# Designing a nanobody against the CapF C-terminal domain-containing protein

The target was the capsular polysaccharide assembling protein CapF C-terminal domain-containing protein of a Candidatus Woesearchaeota archaeon, possibly a single domain of it.

Target sequence: MLQIKRIKSVFEDDRGAIFDLVDKEKISHIGMIISKKGSVRGNHFHKDAKQITYILSGKIELTAKDVSMEGTKPQTIMMEAGDIVTIPSMVAHSLKAIEDTTFLIFTDKQRCDGGYEDDTHKIEL

Starting nanobody (VHH): QVQLQESGGGLVQAGGSLRLSCAASGSIDSNAVYGWYRQAPGKQRELVAVIFGEMDNYADSVKGRFTISRDNAKNTVYLQMDSLRPEDTAVYYCNALVFTPNVRNYWGQGTQVTVSS

Modelled complex:
Amino acid sequence: MLQIKRIKSVFEDDRGAIFDLVDKEKISHIGMIISKKGSVRGNHFHKDAKQITYILSGKIELTAKDVSMEGTKPQTIMMEAGDIVTIPSMVAHSLKAIEDTTFLIFTDKQRCDGGYEDDTHKIEL
Amino acid sequence: QVQLQESGGGLVQAGGSLRLSCAASGSIDSNAVYGWYRQAPGKQRELVAVIFGEMDNYADSVKGRFTISRDNAKNTVYLQMDSLRPEDTAVYYCNALVFTPNVRNYWGQGTQVTVSS
């Protein structure tokens, strides 16, 4: 079950505000993704890694399916700027940009040394 | 532990230019994501520009007119705003997303930009 969160500040004063987006999680890779309206990213799952997705601007239709069990139904949720979601391992996901969108992904596997790519398995949602 | 201080806002006529500065104090990882956001009265805060490493991106409404840049030696991010329009009137906020040891999102207090017609 995916839950979208909008994080509240941990500190505010006349100088500004601080938000803890990710706490007590190991993050090995950070990516910034720019998606044009109508484009689709993902269509995969990870056997071991989790992926945290944070929307900087725009709107994303996230479709997710738990592939650890047969016969599970996909779920579709909408994400807007400021929304964050944790996508666990064995959850296939697809991100369709409803408008031009910029988002960040945080993952606990590095992308270029074979960890992320070896852990990434395609599935059409 | 990070403090962001915006400066350079003010009143300017349409067609004019302003340069906003965001000075970051404290220890910032070189991998921080910096952004400029703006909020007009009665509207939600929107991303104007973002920079991460050598990658940048802009809202369509400002593309070609605004430029984000970063000076790592000064720990400062800039927003050069050219060909300003009354629709650019807003409070502009600096944002830094810092990843070590936690992922933390820091906001400054904002600086007012007012563009008169």
């Amino acid at each position: 079950m995916l839950q979208i969160k909008r994080i509240k500040s941990v500190f505010e004063d006349d100088r500004g505000a601080i938000f803890d987006l990710v706490d007590k999680e190991k993050i090995s890779h950070i990516g910034m993704i720019i998606s044009k309206k109508g484009s689709v990213r993902g269509n995969h799952f990870h056997k071991d890694a989790k992926q945290i997705t944070y929307i900087l601007s725009g709107k994303i239709e996230l479709t997710a399916k738990d592939v650890s069990m047969e016969g599970t139904k996909p779920q579709t949720i909408m994400m807007e700027a400021g929304d964050i979601v944790t996508i666990p391992s064995m959850v296939a996901h697809s991100l369709k940009a409803i408008e031009d969108t910029t988002f960040l992904i945080f993952t606990d596997k590095q992308r270029c040394d074979g960890g992320y790519e070896d852990d990434t398995h395609k599935i059409e949602l | 532990q990070v403090q962001l201080q915006e400066s350079g806002g003010g009143l300017v006529q349409a067609g004019g230019s302003l340069r906003l500065s965001c000075a970051a104090s404290g220890s910032i990882d070189s991998n921080a994501v910096y952004g400029w956001y703006r909020q007009a009265p009665g509207k939600q805060r929107e991303l104007v520009a973002v920079i991460f490493g050598e990658m940048d991106n802009y809202a369509d409404s400002v593309k070609g007119r605004f430029t984000i840049s970063r000076d790592n030696a000064k720990n400062t991010v800039y927003l050069q705003m050219d060909s300003l329009r009354p629709e650019d009137t807003a409070v502009y906020y600096c944002n830094a997303l810092v990843f070590t040891p936690n992922v933390r999102n820091y906001w400054g207090q904002g600086t007012q930009v007012t563009v008169s017609s």

The site consisted mostly of β-strands. The binder's CDR3 and the framework following it ran alongside target residues Arg15 to Asp23, making backbone hydrogen bonds, while CDR2 lay against target Ile30, Met32 and Ile34. Numbering is sequential along each chain and follows no antibody scheme.

All structures and binding outcomes here were computed, not measured. Each trial altered the best design so far, called the template, and was compared with it.

## Trial 1

With p.Phe52Thr, predicted binding was far weaker, and the starting design remained the template. Binder Phe52 in CDR2 had rested against target Ile30 and Met32. The variant could not be placed reliably on the target, so its contacts were unknown. Threonine was probably too short or too polar to cover this hydrophobic patch.

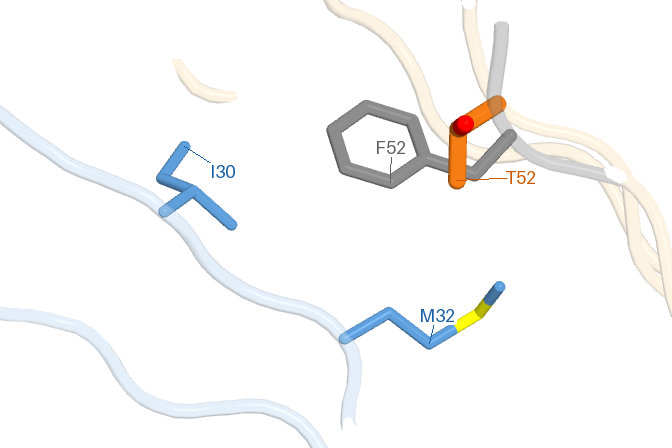
The p.Phe52Thr site with target Ile30 and Met32, showing the old side chain in gray, the new in orange and target residues in blue. In every panel, a dashed line is a polar contact in that particular model; the text follows the consensus of the predictions, so the two can differ.

## Trial 2

The pair p.Val50Ile + p.Val103Thr was far inferior by the score and was discarded. In CDR2, Val50 had touched target Met32. In CDR3, Val103 had formed backbone hydrogen bonds with target Leu21 and Val22 and nestled against both and target Phe106. No dependable complex emerged. Either crowding by isoleucine or a hydroxyl among nonpolar groups could have been responsible.

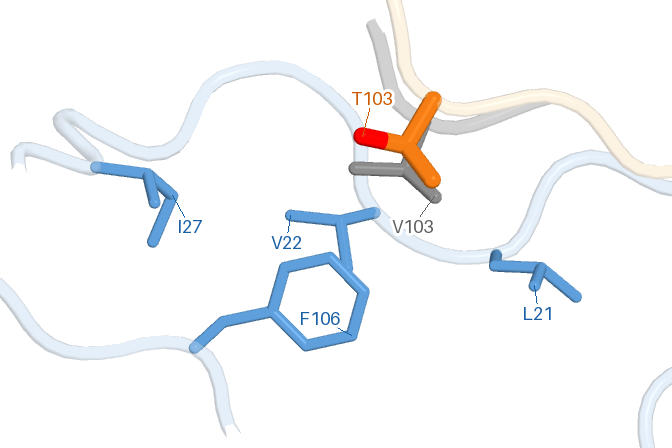
The p.Val103Thr substitution with target Leu21, Val22, Ile27 and Phe106.

## Trial 3

For p.Asn105Ala + p.Tyr106Ser, both in CDR3, predicted binding was essentially unchanged, and the template stayed. Ala105 lost the hydrogen bond to target Tyr54 but kept the backbone bond to target Phe19 and the contact with target Leu21. Ser106 only grazed target Ala17 and Ile18, whereas tyrosine had leaned on Ile18. Neither original side chain appeared essential.

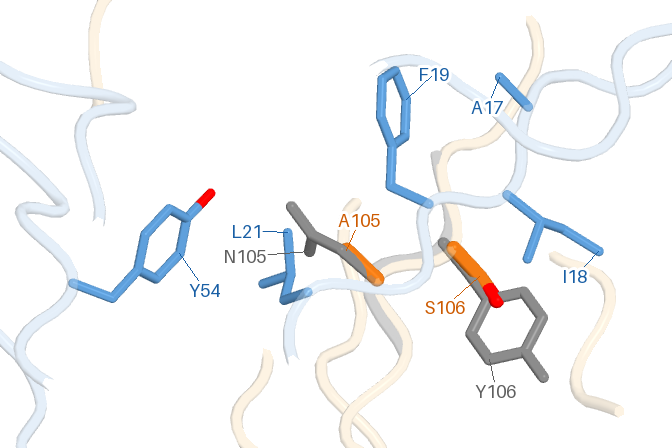
The p.Asn105Ala + p.Tyr106Ser substitutions with target Ala17, Ile18, Phe19, Leu21 and Tyr54.

## Trial 4

The CDR3 combination p.Asn102Ile + p.Val103Leu + p.Asn105Met was expected to enhance affinity and became the template. Ile102 gave up a hydrogen bond to target Asp23 but lay against target Asp20 and Asp23. Leu103 preserved valine's contacts. Met105 traded the hydrogen bond to target Tyr54 for added contact with target Phe19, retaining its backbone bond. Binder Phe99 shifted from target Ile30 and Phe106 to Ile27.

Burying more nonpolar surface along an intact strand pairing plausibly helped, although no single substitution could be credited.

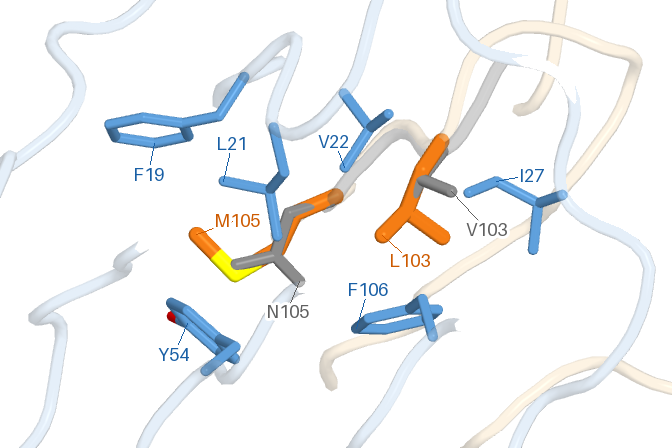
The p.Val103Leu + p.Asn105Met substitutions with target Phe19, Leu21, Val22, Ile27, Tyr54 and Phe106.

## Trial 5

The substitution p.Phe52Leu scored about level with the template and was not adopted. Leucine covered target Ile30, Gly31 and Met32, just as phenylalanine did in this template. Given the result with threonine, the position seemed to need a sizeable hydrophobic group, but not necessarily a ring.

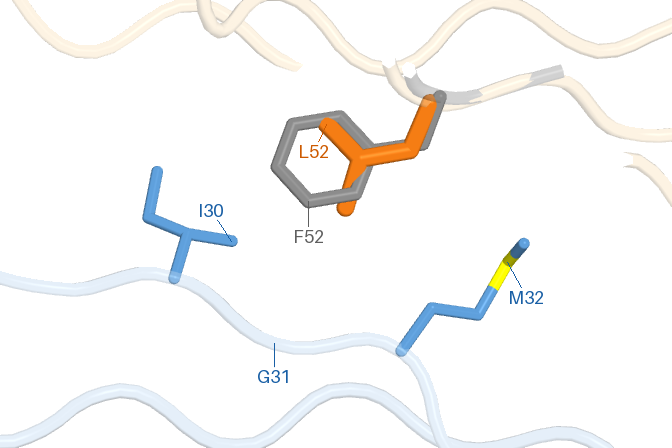
The p.Phe52Leu substitution with target Ile30, Gly31 and Met32.

## Trial 6

Predicted binding was weaker with p.Asp56Ser + p.Phe99Leu + p.Leu103Pro, so the template stood. Binder position 56 in CDR2 hardly reached target Ile34 with either residue. Leu99 contacted target Ser28 and Ile30 instead of Ile27. Pro103 touched target Ile27 and Phe106 but lost the backbone bonds to Leu21 and Val22, and neighboring binder Ile102 left both target aspartates.

Proline has no amide hydrogen to donate, making disrupted strand pairing the likeliest explanation, though it was not tested alone.

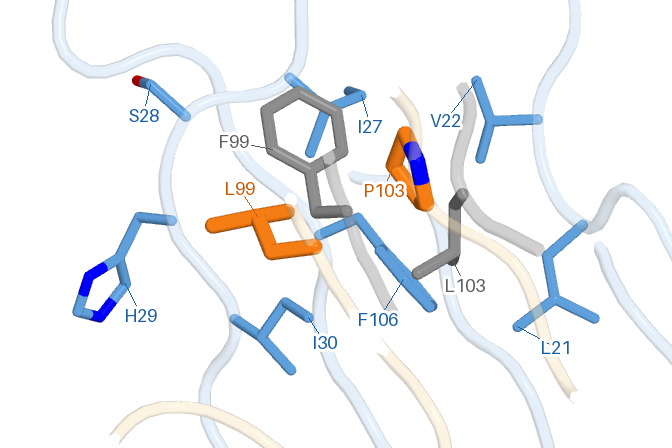
The p.Phe99Leu + p.Leu103Pro substitutions with target Leu21, Val22, Ile27, Ser28, Ile30 and Phe106.

## Trial 7

The pair p.Asn57Thr + p.Ile102Val was inferior by the score and was dropped. In CDR2, Thr57 touched target Met32 and Ile34 but lacked asparagine's hydrogen bond to target Thr102. Binder Val102 still met target Asp20 and Asp23. Elsewhere, binder Val33 lost contact with target Leu104, and binder Met55 with target Ile34. The missing hydrogen bond may have loosened this region, although the smaller valine could also have contributed.

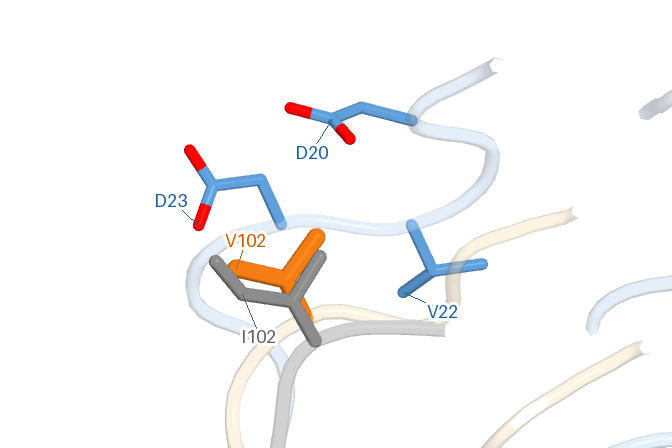
The p.Ile102Val substitution with target Asp20, Val22 and Asp23.

## Trial 8

With p.Leu103Met, expected affinity was about the same, and leucine was retained. Methionine kept the backbone bonds to target Leu21 and Val22 and still touched Val22 and Phe106, while its side chain exchanged target Leu21 for Ile30. This hydrophobic surface apparently accepted more than one side-chain shape.

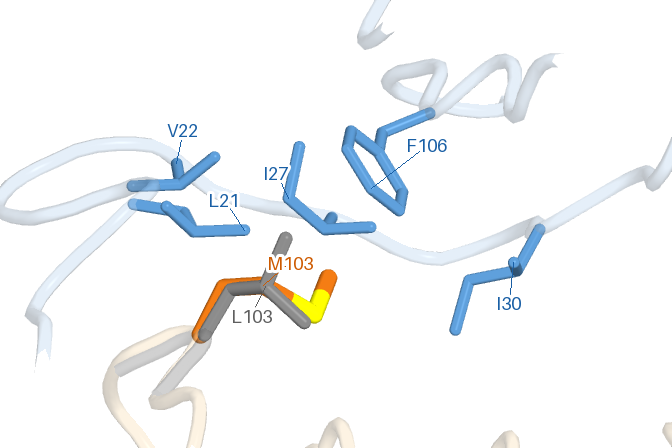
The p.Leu103Met substitution with target Leu21, Val22, Ile27, Ile30 and Phe106.

## Trial 9

The CDR2 substitution p.Met55Trp was expected to reduce affinity and was not kept. Methionine had spanned target Met32 and Ile34, whereas tryptophan merely brushed Met32. Framework Leu47 also lost contact with target Leu56. The rigid indole probably could not settle where the flexible chain had fitted, so a larger residue made less contact.

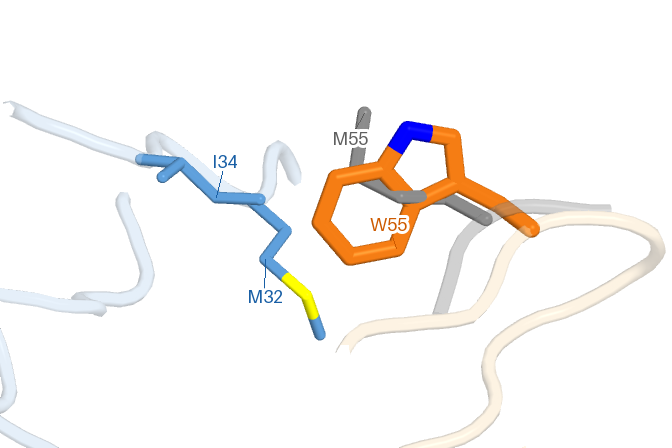
The p.Met55Trp substitution with target Met32 and Ile34.

## Trial 10

Predicted binding was stronger with p.Phe99Tyr in CDR3, which gave a new template. Tyrosine stayed against target Ile27 and added a hydrogen bond to that residue's backbone. Binder Leu97, Leu103 and Met105 gained contacts with target Phe106, Ile27 and Tyr54, respectively, although Met105 lost side-chain contact with target Phe19. Since the only chemical difference was a hydroxyl, anchoring to the target loop was the likely benefit.

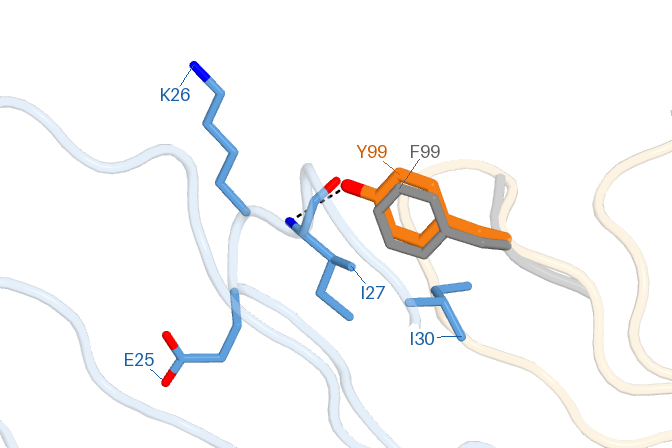
The p.Phe99Tyr substitution with target Glu25, Lys26, Ile27 and Ile30.

## Trial 11

The CDR3 set p.Tyr99Phe + p.Arg104His + p.Tyr106Glu proved far inferior by the score, leaving the template in place. Phe99 touched target Ile27 and Ile30 but could not hydrogen-bond to the loop. His104 replaced the salt bridge to target Asp20 with a hydrogen bond. Glu106 still lay against target Ile18.

Besides undoing the preceding gain, the set removed a positive charge and added a negative one beside an acidic stretch of the target, which may have deepened the loss.

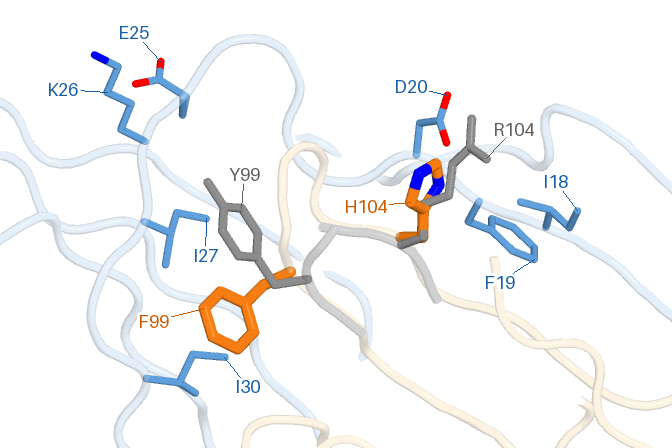
The p.Tyr99Phe + p.Arg104His substitutions with target Ile18, Asp20, Ile27 and Ile30.

## Trial 12

The variant p.Phe52Leu + p.Tyr99Gln was superior by the score and took over as the template. Leu52 contacted target Gly31 as well as Ile30 and Met32. Gln99 kept both the contact with target Ile27 and the hydrogen bond to its backbone, suggesting that an amide could stand in for the phenol. Binder Leu103 lost side-chain contact with target Leu21 and Ile27.

These contacts did not clearly explain the gain. Leu52 alone had been neutral, but in an earlier template, so the credit remained uncertain.

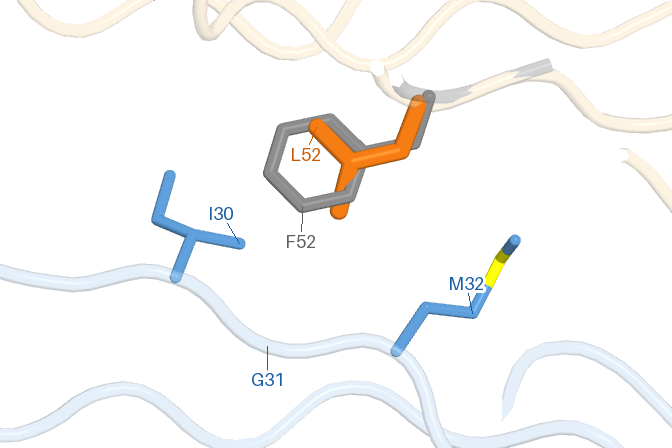
The p.Phe52Leu substitution with target Ile30, Gly31 and Met32.

## Trial 13

For p.Leu103Val + p.Arg104Pro, predicted binding was much weaker, and the pair was rejected. Leu103 had formed backbone bonds with target Leu21 and Val22, and Arg104 a salt bridge with target Asp20. The variant had no trustworthy bound arrangement. Because valine had served at position 103 in the starting design, proline was the stronger suspect: it removed the charge and could have distorted the paired strand.

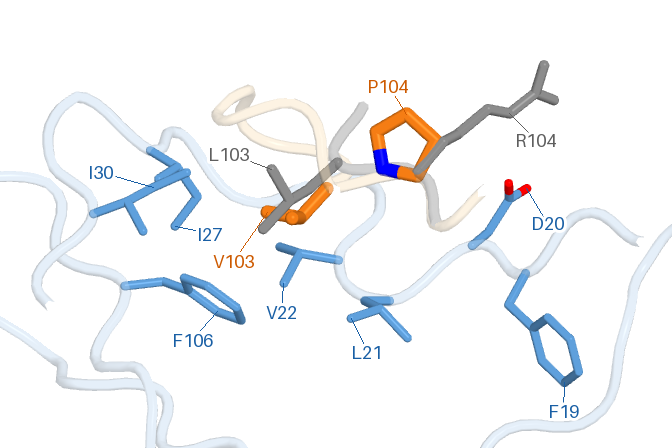
The p.Leu103Val + p.Arg104Pro variant laid onto the template's pose, with target Phe19, Asp20, Leu21, Val22 and Phe106.

## Trial 14

Together, p.Ser30Glu + p.Leu97Ile were expected to enhance affinity, and both entered the template. Binder position 30 in CDR1 made no lasting target contact before or after. In CDR3, Ile97 kept target Leu21 and exchanged Phe106 for Tyr54, while binder Met105 regained side-chain contact with target Phe19. Isoleucine may have fitted this hydrophobic cluster better, but an indirect effect of glutamate could not be excluded.

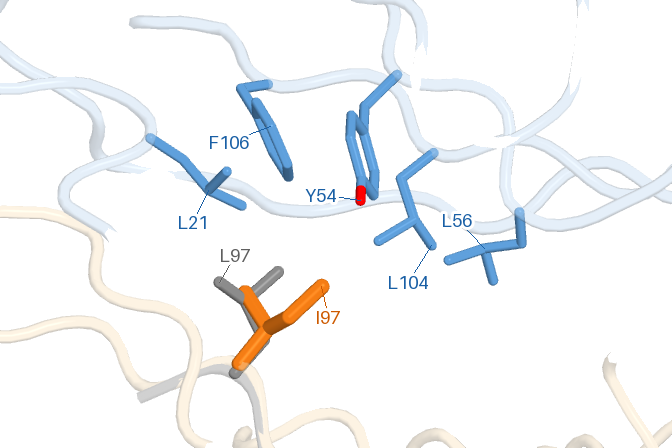
The p.Leu97Ile substitution with target Leu21, Tyr54, Leu56, Leu104 and Phe106.

## Trial 15

With p.Gly53Lys + p.Gln99Tyr, predicted binding hardly moved, and the template was retained. Neither glycine nor lysine at CDR2 position 53 engaged the target consistently. Tyr99 hydrogen-bonded to the backbone of target Glu25 as well as Ile27, and binder Ile97 and Leu103 picked up hydrophobic contacts. These additions brought no net gain, consistent with either glutamine or tyrosine being sufficient to anchor the loop.

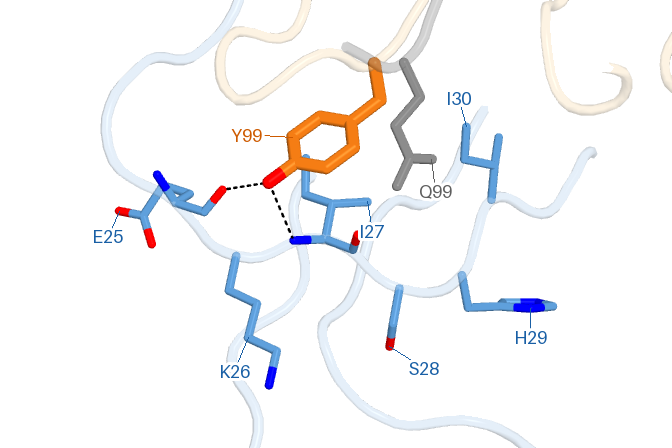
The p.Gln99Tyr substitution with target Glu25, Lys26, Ile27 and Ile30.

## The resulting design and what the target favors

The best design came from trial 14 and carried p.Ser30Glu + p.Phe52Leu + p.Leu97Ile + p.Phe99Gln + p.Asn102Ile + p.Val103Leu + p.Asn105Met. It was far superior to the start by the score, and its interface was modelled with confidence.

Final sequence: QVQLQESGGGLVQAGGSLRLSCAASGSIDENAVYGWYRQAPGKQRELVAVILGEMDNYADSVKGRFTISRDNAKNTVYLQMDSLRPEDTAVYYCNAIVQTPILRMYWGQGTQVTVSS

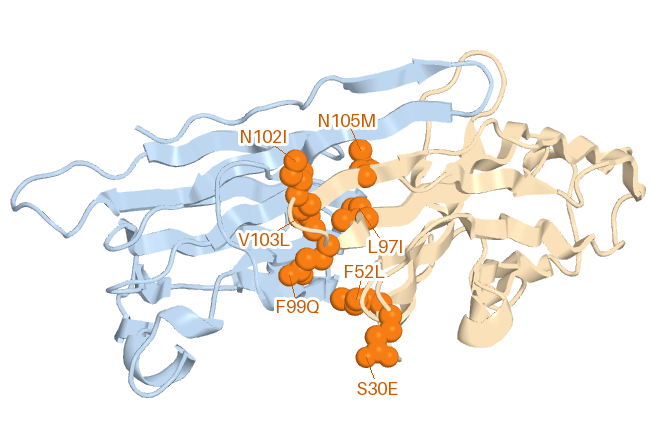
The whole final complex, with the target in pale blue, the binder in pale orange and side chains that differ from the start as orange spheres.

The predictions favored an unbroken backbone pairing of binder residues 103, 105, 107 and 109 with the target segment from Arg15 to Val22. Around it, they favored nonpolar side chains: leucine or methionine at 103, with isoleucine at 97 and 102 and methionine at 105, these last three introduced only in combinations. Position 99 did best with tyrosine or glutamine, both able to hydrogen-bond to the backbone of target Ile27. The best designs also kept Arg104 opposite target Asp20.

In CDR2, the predictions favored leucine or phenylalanine at 52 and flexible methionine at 55 over the target's Ile30, Met32 and Ile34 patch, with Asn57 retained to bond to target Thr102. They disfavored threonine at 52 and tryptophan at 55. On the less direct evidence of combined substitutions, they also argued against proline in the paired strand, a polar residue at 103, and making the binder more negative at 104 and 106.